# Mutations in a minibinder against a helix-turn-helix protein

The target was a helix-turn-helix protein from Gammaproteobacteria, possibly a single domain of it.

Target sequence: MKNSTELLTSENLREKGLIGPPKGAGAHFKRYLQRKNLTAADAARDLNVAKSTITRFINGESELSIDLATKIKRVYNAPVEVFFRIDAQYKAYVVAQNIAKSVA

Starting binder sequence: MSREERRIRRLIEEIIEILMRYGGLDPEEAADIAADIVSSLIETASDEEIRREAREYVREYRR

The two are predicted to dock like this:
């Protein structure tokens, strides 16, 4: 039987050094584009959005919107559910960091 | 490091290897996906189910 100190949540895995800090969906999509040999301009054209929409997203300056995720799924058939889970892990990490700072 | 921590570390490394070797992901991309898969499933799924999830991820990207 495991107790609460042995629960294997993402936060616990990070505390133990088993996984690294999350980087967010934008950083992940940036590497996806690099692997596909696509520039931000290519993605903007393919997805029919402004280039600034892509650059803000991949640089972590904006969140993954439902509209953008829909276009990514339709055009690239990428597993957007994974992008959303990565983004949620990042947000949870930021919340935890904010709480740690406010207690100190 | 505990026995369970060593098992999970090896599982994560195996998932990363699957993603890089068969999925063509770069190391940082693979680490992100491996962390997602393991953290999402480790409390409810077997190691084999988690490895299967990694292989299914690869299959989707290769289409």
């Amino acid at each position: 039987m495991k107790n609460s100190t042995e629960l294997l949540t993402s936060e616990n895995l990070r505390e133990k050094g088993l996984i690294g800090p999350p980087k967010g969906a934008g950083a992940h999509f940036k590497r996806y584009l690099q692997r596909k040999n696509l520039t931000a301009a290519d993605a903007a054209r393919d997805l029919n959005v402004a280039k600034s929409t892509i650059t803000r997203f991949i640089n972590g300056e904006s969140e993954l919107s439902i509209d953008l995720a829909t276009k990514i799924k339709r055009v690239y058939n990428a597993p957007v559910e994974v992008f959303f889970r990565i983004d949620a892990q990042y947000k949870a990490y930021v919340v935890a960091q904010n709480i740690a700072k406010s207690v100190a | 490091m505990s026995r369970e921590e060593r098992r999970i570390r090896r599982l994560i490394e195996e998932i990363i290897e699957i993603l890089m070797r068969y999925g063509g992901l770069d190391p940082e991309e693979a680490a992100d996906i491996a962390a997602d898969i393991v953290s999402s499933l480790i409390e409810t799924a077997s190691d084999e189910e988690i490895r299967r999830e990694a292989r299914e991820y690869v299959r989707e990207y290769r289409r």

Nothing was tested experimentally; all structures and effects on binding were computed predictions.

## Arg9→Tyr and Glu29→Tyr

The variant carrying Arg9→Tyr and Glu29→Tyr was predicted to bind much worse than the starting binder, the initial parent sequence. Binder Arg9 had rested on target Leu18, while Glu29 lay against target Arg31 and formed a salt bridge with Arg35. No reliable complex emerged, but a neutral tyrosine could not have preserved that charge pairing.

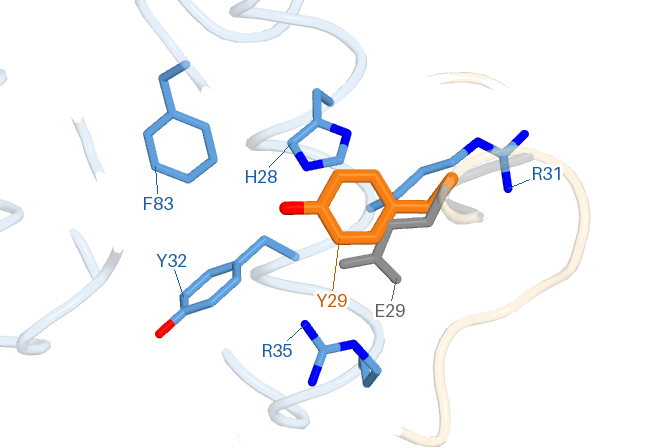
Glu29→Tyr overlaid on the parent pose near target Arg31 and Arg35, with the old side chain gray, the new one orange and target residues blue. Here and below, any dashes link polar atoms that lie close in one sampled model; the text counts only contacts that most of the models share.

## Tyr61→Met and Arg63→Tyr

Together, Tyr61→Met and Arg63→Tyr were predicted to weaken binding. Tyr61, in the binder's third helix, had packed against target Tyr32 and Pro79, whereas binder Arg63 only grazed target Asn77. Lost aromatic packing was a plausible cause, although the variant could not be placed with confidence.

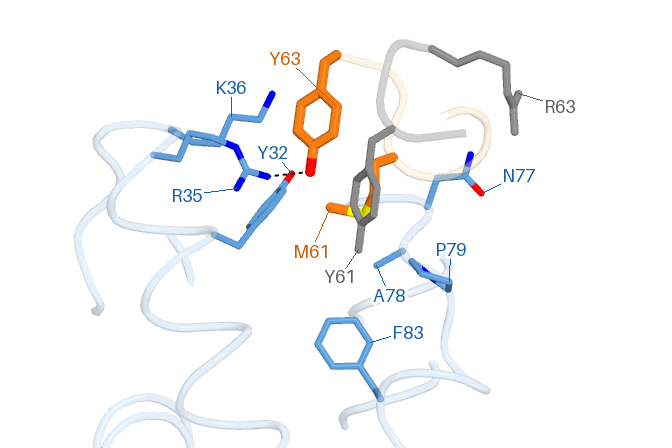
Tyr61→Met and Arg63→Tyr beside target Tyr32, Asn77 and Pro79.

## Asp32→Tyr and Val38→Leu

With Asp32→Tyr and Val38→Leu, the modelled interface deteriorated. The original residues, both in the binder's second helix, had made marginal contact with target His28 and Leu13, respectively. The larger replacements may have lacked room, but no dependable pose was available to show this.

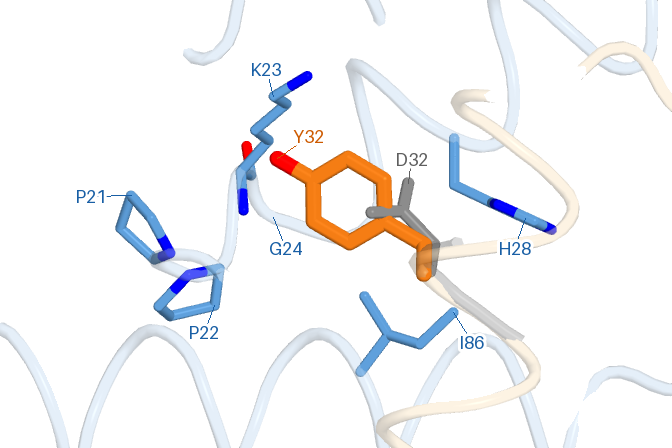
Asp32→Tyr overlaid on the parent pose near target Lys23 and His28.

## Leu25→Ile and Glu28→Gln

The Leu25→Ile and Glu28→Gln variant was predicted to bind worse. Binder Leu25, in a loop, had leaned on target Arg35, and binder Glu28 had formed a salt bridge with target Arg31. Altered branching or lost charge could have mattered beside these arginines; the new arrangement remained uncertain.

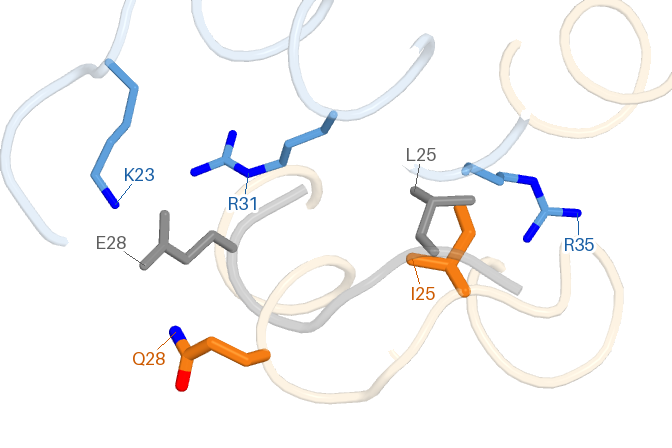
Leu25→Ile and Glu28→Gln with target Lys23, Arg31 and Arg35.

## Ser2→Thr and Glu60→Phe

Ser2→Thr and Glu60→Phe were predicted to strengthen binding, and both entered the parent sequence. Binder position 2 made no persistent target contact before or after. In the third helix, Glu60 had scarcely reached target Pro79, whereas Phe60 packed against target Tyr32, Ala78, Pro79 and Phe83. Covering this hydrophobic patch with a ring probably explained the gain, although the mutation was not tested alone. Elsewhere, binder Tyr57 gained a hydrogen bond to target His28, and binder Tyr61 exchanged packing on target Pro79 for Arg31.

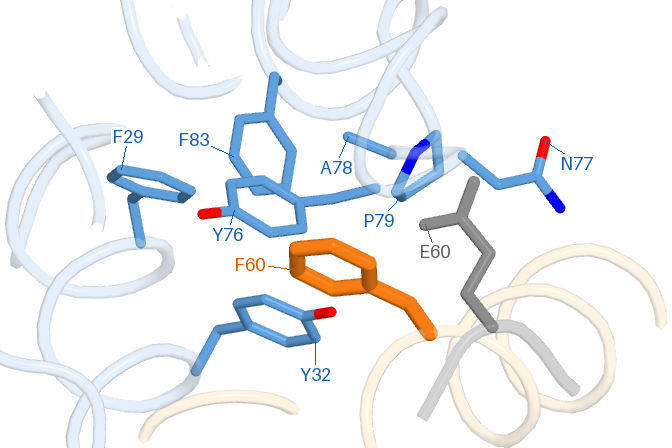
Glu60→Phe near target Tyr32, Ala78, Pro79 and Phe83, with the old binder overlaid on the new pose.

## Glu4→Gly and Ile33→Tyr

Predicted binding was essentially unchanged by Glu4→Gly and Ile33→Tyr, and neither was kept. Binder position 4 remained peripheral. Tyr33 preserved the isoleucine's contact with target His28 and also reached Arg31, but binder Asp36 lost a hydrogen bond to target Gln89. These changes may have offset each other.

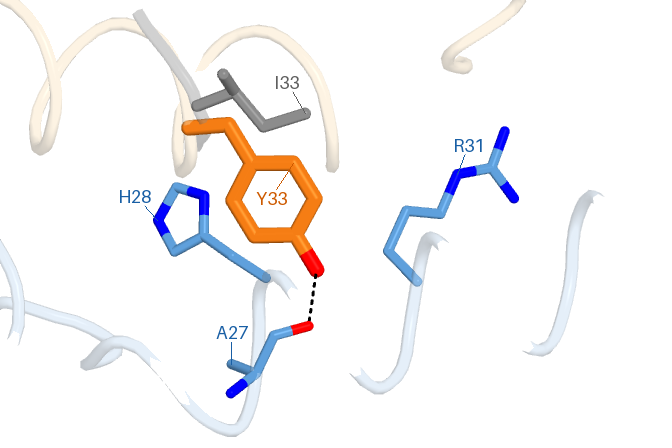
Ile33→Tyr beside target Ala27, His28 and Arg31.

## Ile8→Ala and Asp36→Glu

The modelled interface deteriorated sharply with Ile8→Ala and Asp36→Glu, leaving no credible pose. Binder Ile8 had packed against target Leu8 and Leu13. Binder Asp36 had hydrogen-bonded to target His28, Gln89 and the Lys23 backbone. Alanine presumably gave up hydrophobic contact, while glutamate, despite its identical charge, may have been too long for the polar network.

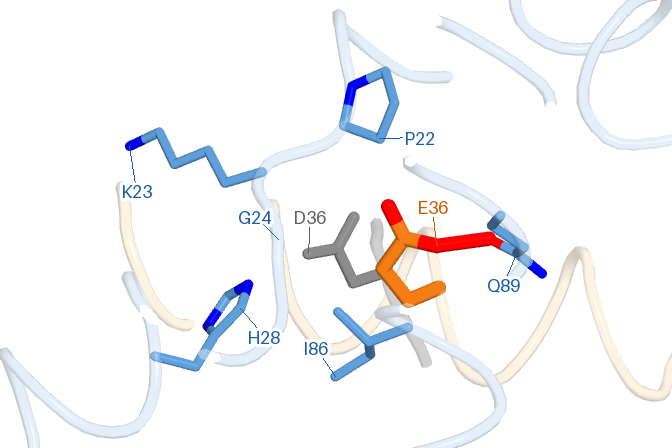
Asp36→Glu among target Lys23, His28, Ile86 and Gln89.

## Arg9→Lys, Leu41→Phe and Glu53→Asp

A variant with Arg9→Lys, Leu41→Phe and Glu53→Asp was predicted to bind about as well as the parent sequence, which was retained. Binder Lys9 packed on target Leu18, which the arginine had only brushed in the parent sequence. Phe41 and Asp53 maintained the packing and salt bridge, respectively, with target Arg85, and Asp53 added contact with target Val82. The replacements thus appeared to fill much the same roles.

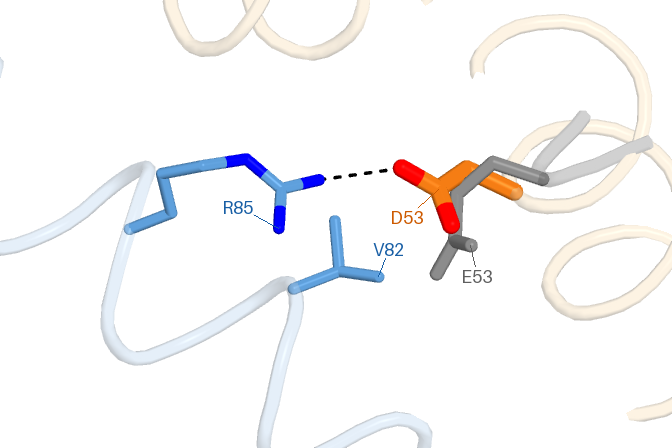
Glu53→Asp with target Val82 and Arg85.

## Glu5→Asp, Glu29→Arg and Arg63→His

Combining Glu5→Asp, Glu29→Arg and Arg63→His was predicted to weaken binding greatly. Binder Glu5 and Glu29 had formed salt bridges with target Lys16 and Arg35, respectively, and the backbone of binder Arg63 had hydrogen-bonded to target Lys36. The variant's placement was unresolved, but aspartate may have fallen short of its partner, and Arg29 may have been repelled by the target's arginines.

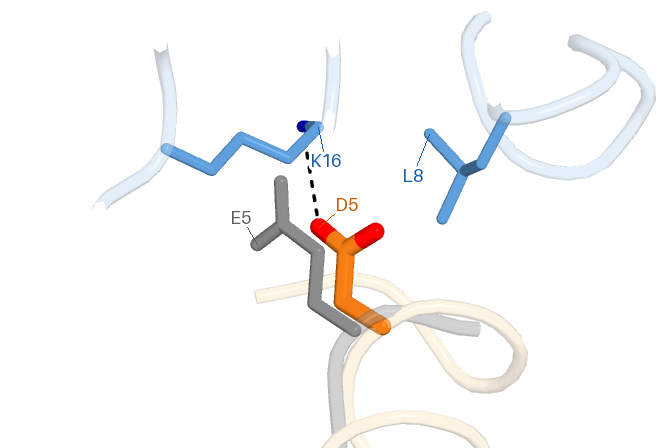
Glu5→Asp near target Leu8 and Lys16.

## Glu43→Asn and Phe60→Val

With Glu43→Asn and Phe60→Val, the binder was predicted to bind worse. Its loop residue 43 traded packing on target Thr9 for a hydrogen bond to the target Leu8 backbone. Val60 still met target Ala78 and Pro79 but no longer packed on Tyr32 or Phe83, supporting the inference that this patch favored a large aromatic side chain.

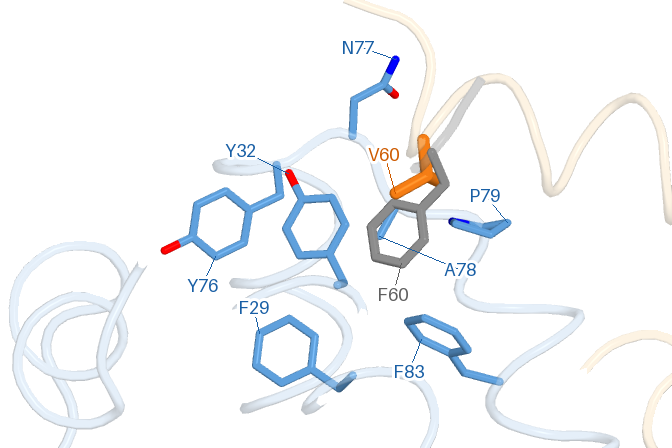
Phe60→Val with target Tyr32, Ala78, Pro79 and Phe83.

## Glu29→Tyr, Ile33→Glu and Asp36→Trp

Glu29→Tyr, Ile33→Glu and Asp36→Trp gave a variant predicted to bind far worse. Along the binder's second helix, Glu29 had paired with target Arg35, Ile33 had packed on target His28, and Asp36 had held a hydrogen-bond network. Replacing both carboxylates with bulky rings probably disrupted this face, though no trustworthy pose was obtained.

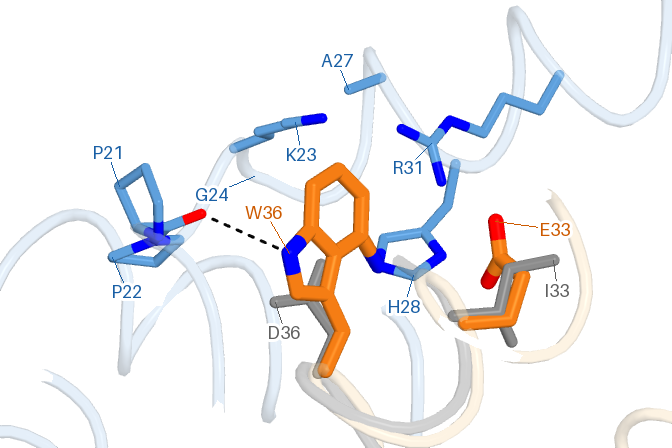
Asp36→Trp and Ile33→Glu near target Lys23, His28 and Arg31.

## Glu53→Trp, Tyr57→Asn and Phe60→Ile

A large deterioration of the modelled interface followed Glu53→Trp, Tyr57→Asn and Phe60→Ile. Binder Glu53 had formed a salt bridge with target Arg85, while Tyr57 and Phe60 together covered target Tyr32, Pro79, Val82 and Phe83. The third helix lost a charge and both of these rings at once, and the uncertain model could not separate their effects.

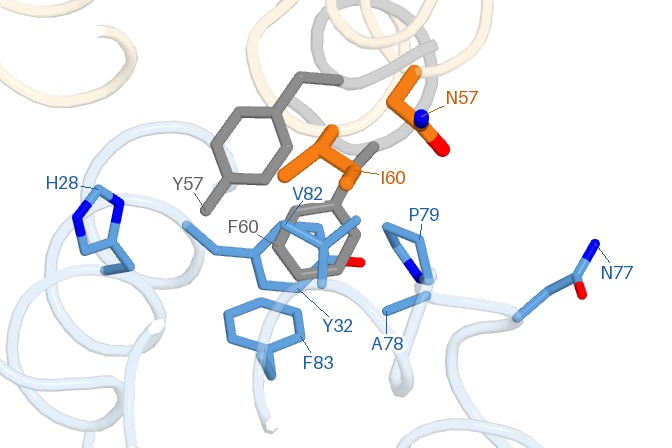
Phe60→Ile and Tyr57→Asn beside target Tyr32, Pro79, Val82 and Phe83.

## Gly23→Ser, Ile33→Tyr and Glu43→Lys

The mutations Gly23→Ser, Ile33→Tyr and Glu43→Lys were predicted to weaken binding. Binder Ser23 made a backbone hydrogen bond to target Arg35, which glycine had hardly touched, and Tyr33 again reached target Arg31. However, Lys43 lost the glutamate's packing on target Thr9. Because Tyr33 had been tolerated earlier, the other mutations were the likelier causes.

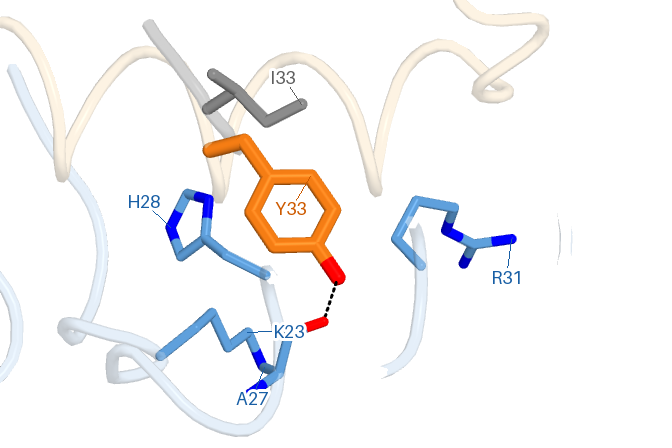
Ile33→Tyr with target Lys23, Ala27, His28 and Arg31.

## Ile33→Val, Ser39→Gly and Tyr57→Met

With Ile33→Val, Ser39→Gly and Tyr57→Met, the modelled interface improved greatly, and this variant became the parent sequence. Binder Val33 stayed against target His28, while Gly39 gave up the serine's packing on target Ser10 and hydrogen bond to Gln89. Met57 kept the tyrosine's contacts with target Val82 and Phe83 but not those with His28 or Pro79.

The mutated residues' own contacts therefore did not explain the gain. Slimmer side chains may have let the helices settle more closely: binder Ile12 now reached target Ile19, and binder Asp36 gained packing on target Pro22 and a hydrogen bond to the Gly24 backbone, while losing one to Gln89. No single mutation could be credited.

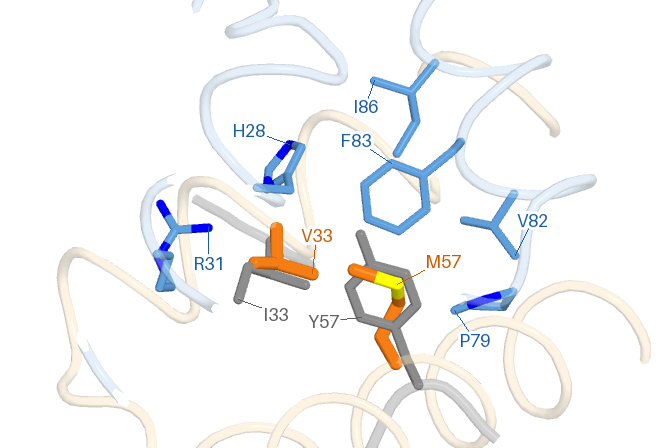
Tyr57→Met and Ile33→Val near target His28, Val82 and Phe83.

## Leu41→Val and Arg63→Gln

The Leu41→Val and Arg63→Gln variant was predicted to bind better, and both mutations were carried forward. Binder Val41 packed on target Arg85 as leucine had. The terminal Gln63 kept its backbone hydrogen bond to target Lys36 and added a bond to the target Tyr76 backbone, a role well suited to an amide. This may have helped, as may new packing of binder Ser40 on target Ile86 and binder Ile42 on target Thr9.

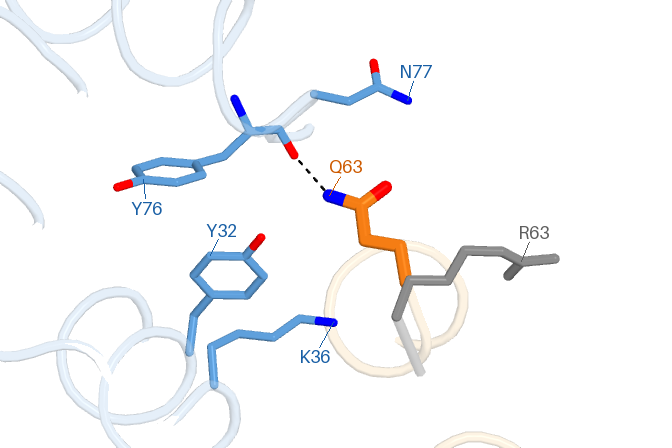
Arg63→Gln beside target Lys36, Tyr76 and Asn77.

## Ser40→Ala, Phe60→Glu and Tyr61→Arg

Ser40→Ala, Phe60→Glu and Tyr61→Arg were predicted to weaken binding severely. Binder Ala40 lost the serine's contacts with target Gln89. Glu60 left the hydrophobic patch for a salt bridge with target Lys36, and Arg61 rested on target Asn77, abandoning the tyrosine's interactions with target His28, Arg31, Tyr32 and Arg35. The new charge pair apparently could not replace the lost packing and hydrogen bonds.

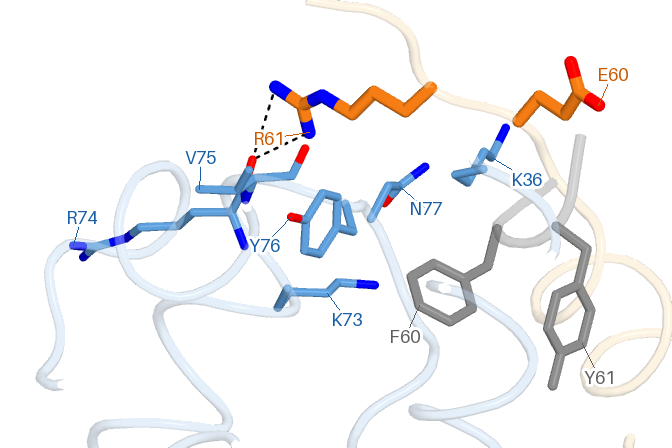
Phe60→Glu and Tyr61→Arg near target Lys36, Tyr76 and Asn77, with the old binder overlaid on the new pose.

## Ala35→Ser, Val41→Asp and Glu56→Gln

After Ala35→Ser, Val41→Asp and Glu56→Gln, predicted binding was comparable, and the parent sequence stood. Binder Ser35 stayed on target Ile19 and added a hydrogen bond to the Gly20 backbone. Gln56 remained on target Pro79 while removing a negative charge near target Glu81. Asp41, however, largely lost contact with target Arg85, perhaps cancelling these benefits.

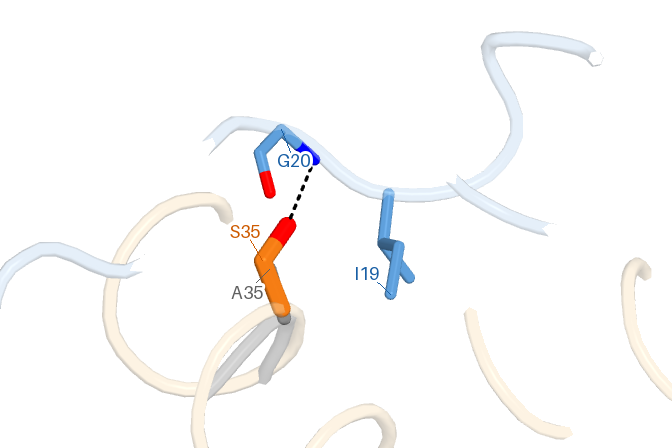
Ala35→Ser with target Ile19 and Gly20.

## The final design and the target's preferences

The best design combined Ser2→Thr, Ile33→Val, Ser39→Gly, Leu41→Val, Tyr57→Met, Glu60→Phe and Arg63→Gln. It was predicted to bind far better than the starting binder, with a confidently modelled interface.

Final binder sequence: MTREERRIRRLIEEIIEILMRYGGLDPEEAADVAADIVGSVIETASDEEIRREAREMVRFYRQ

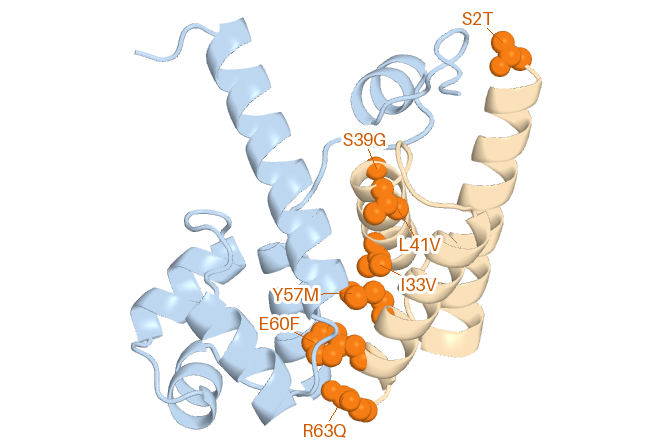
The final complex, with the target pale blue, the binder pale orange and side chains differing from the start as orange spheres.

The predictions favored hydrophobic coverage from the binder's third helix: an aromatic ring at position 60 against target Tyr32, Ala78, Pro79 and Phe83, methionine at 57 against target Val82 and Phe83, and tyrosine at 61 beside target Arg31 and Tyr32. In the first helix, Ile8 and Ile12 supplied aliphatic contacts with target Leu8, Leu13 and Leu18.

The favored designs also kept Asp36, whose short side chain bonded to target His28 and the Lys23 and Gly24 backbone. Acidic binder residues at 5, 29, 32 and 53 paired with target Lys16, Arg35, Arg31 and Arg85, respectively. Small residues at binder positions 33, 39 and 41 and glutamine at 63 accompanied predicted gains.

The predictions disfavored variants that removed the acid at binder position 29, enlarged residue 36, or replaced the rings at 60 and 61, and extra contacts alone did not ensure improvement. Because every variant combined mutations, these preferences at individual positions remained inferences.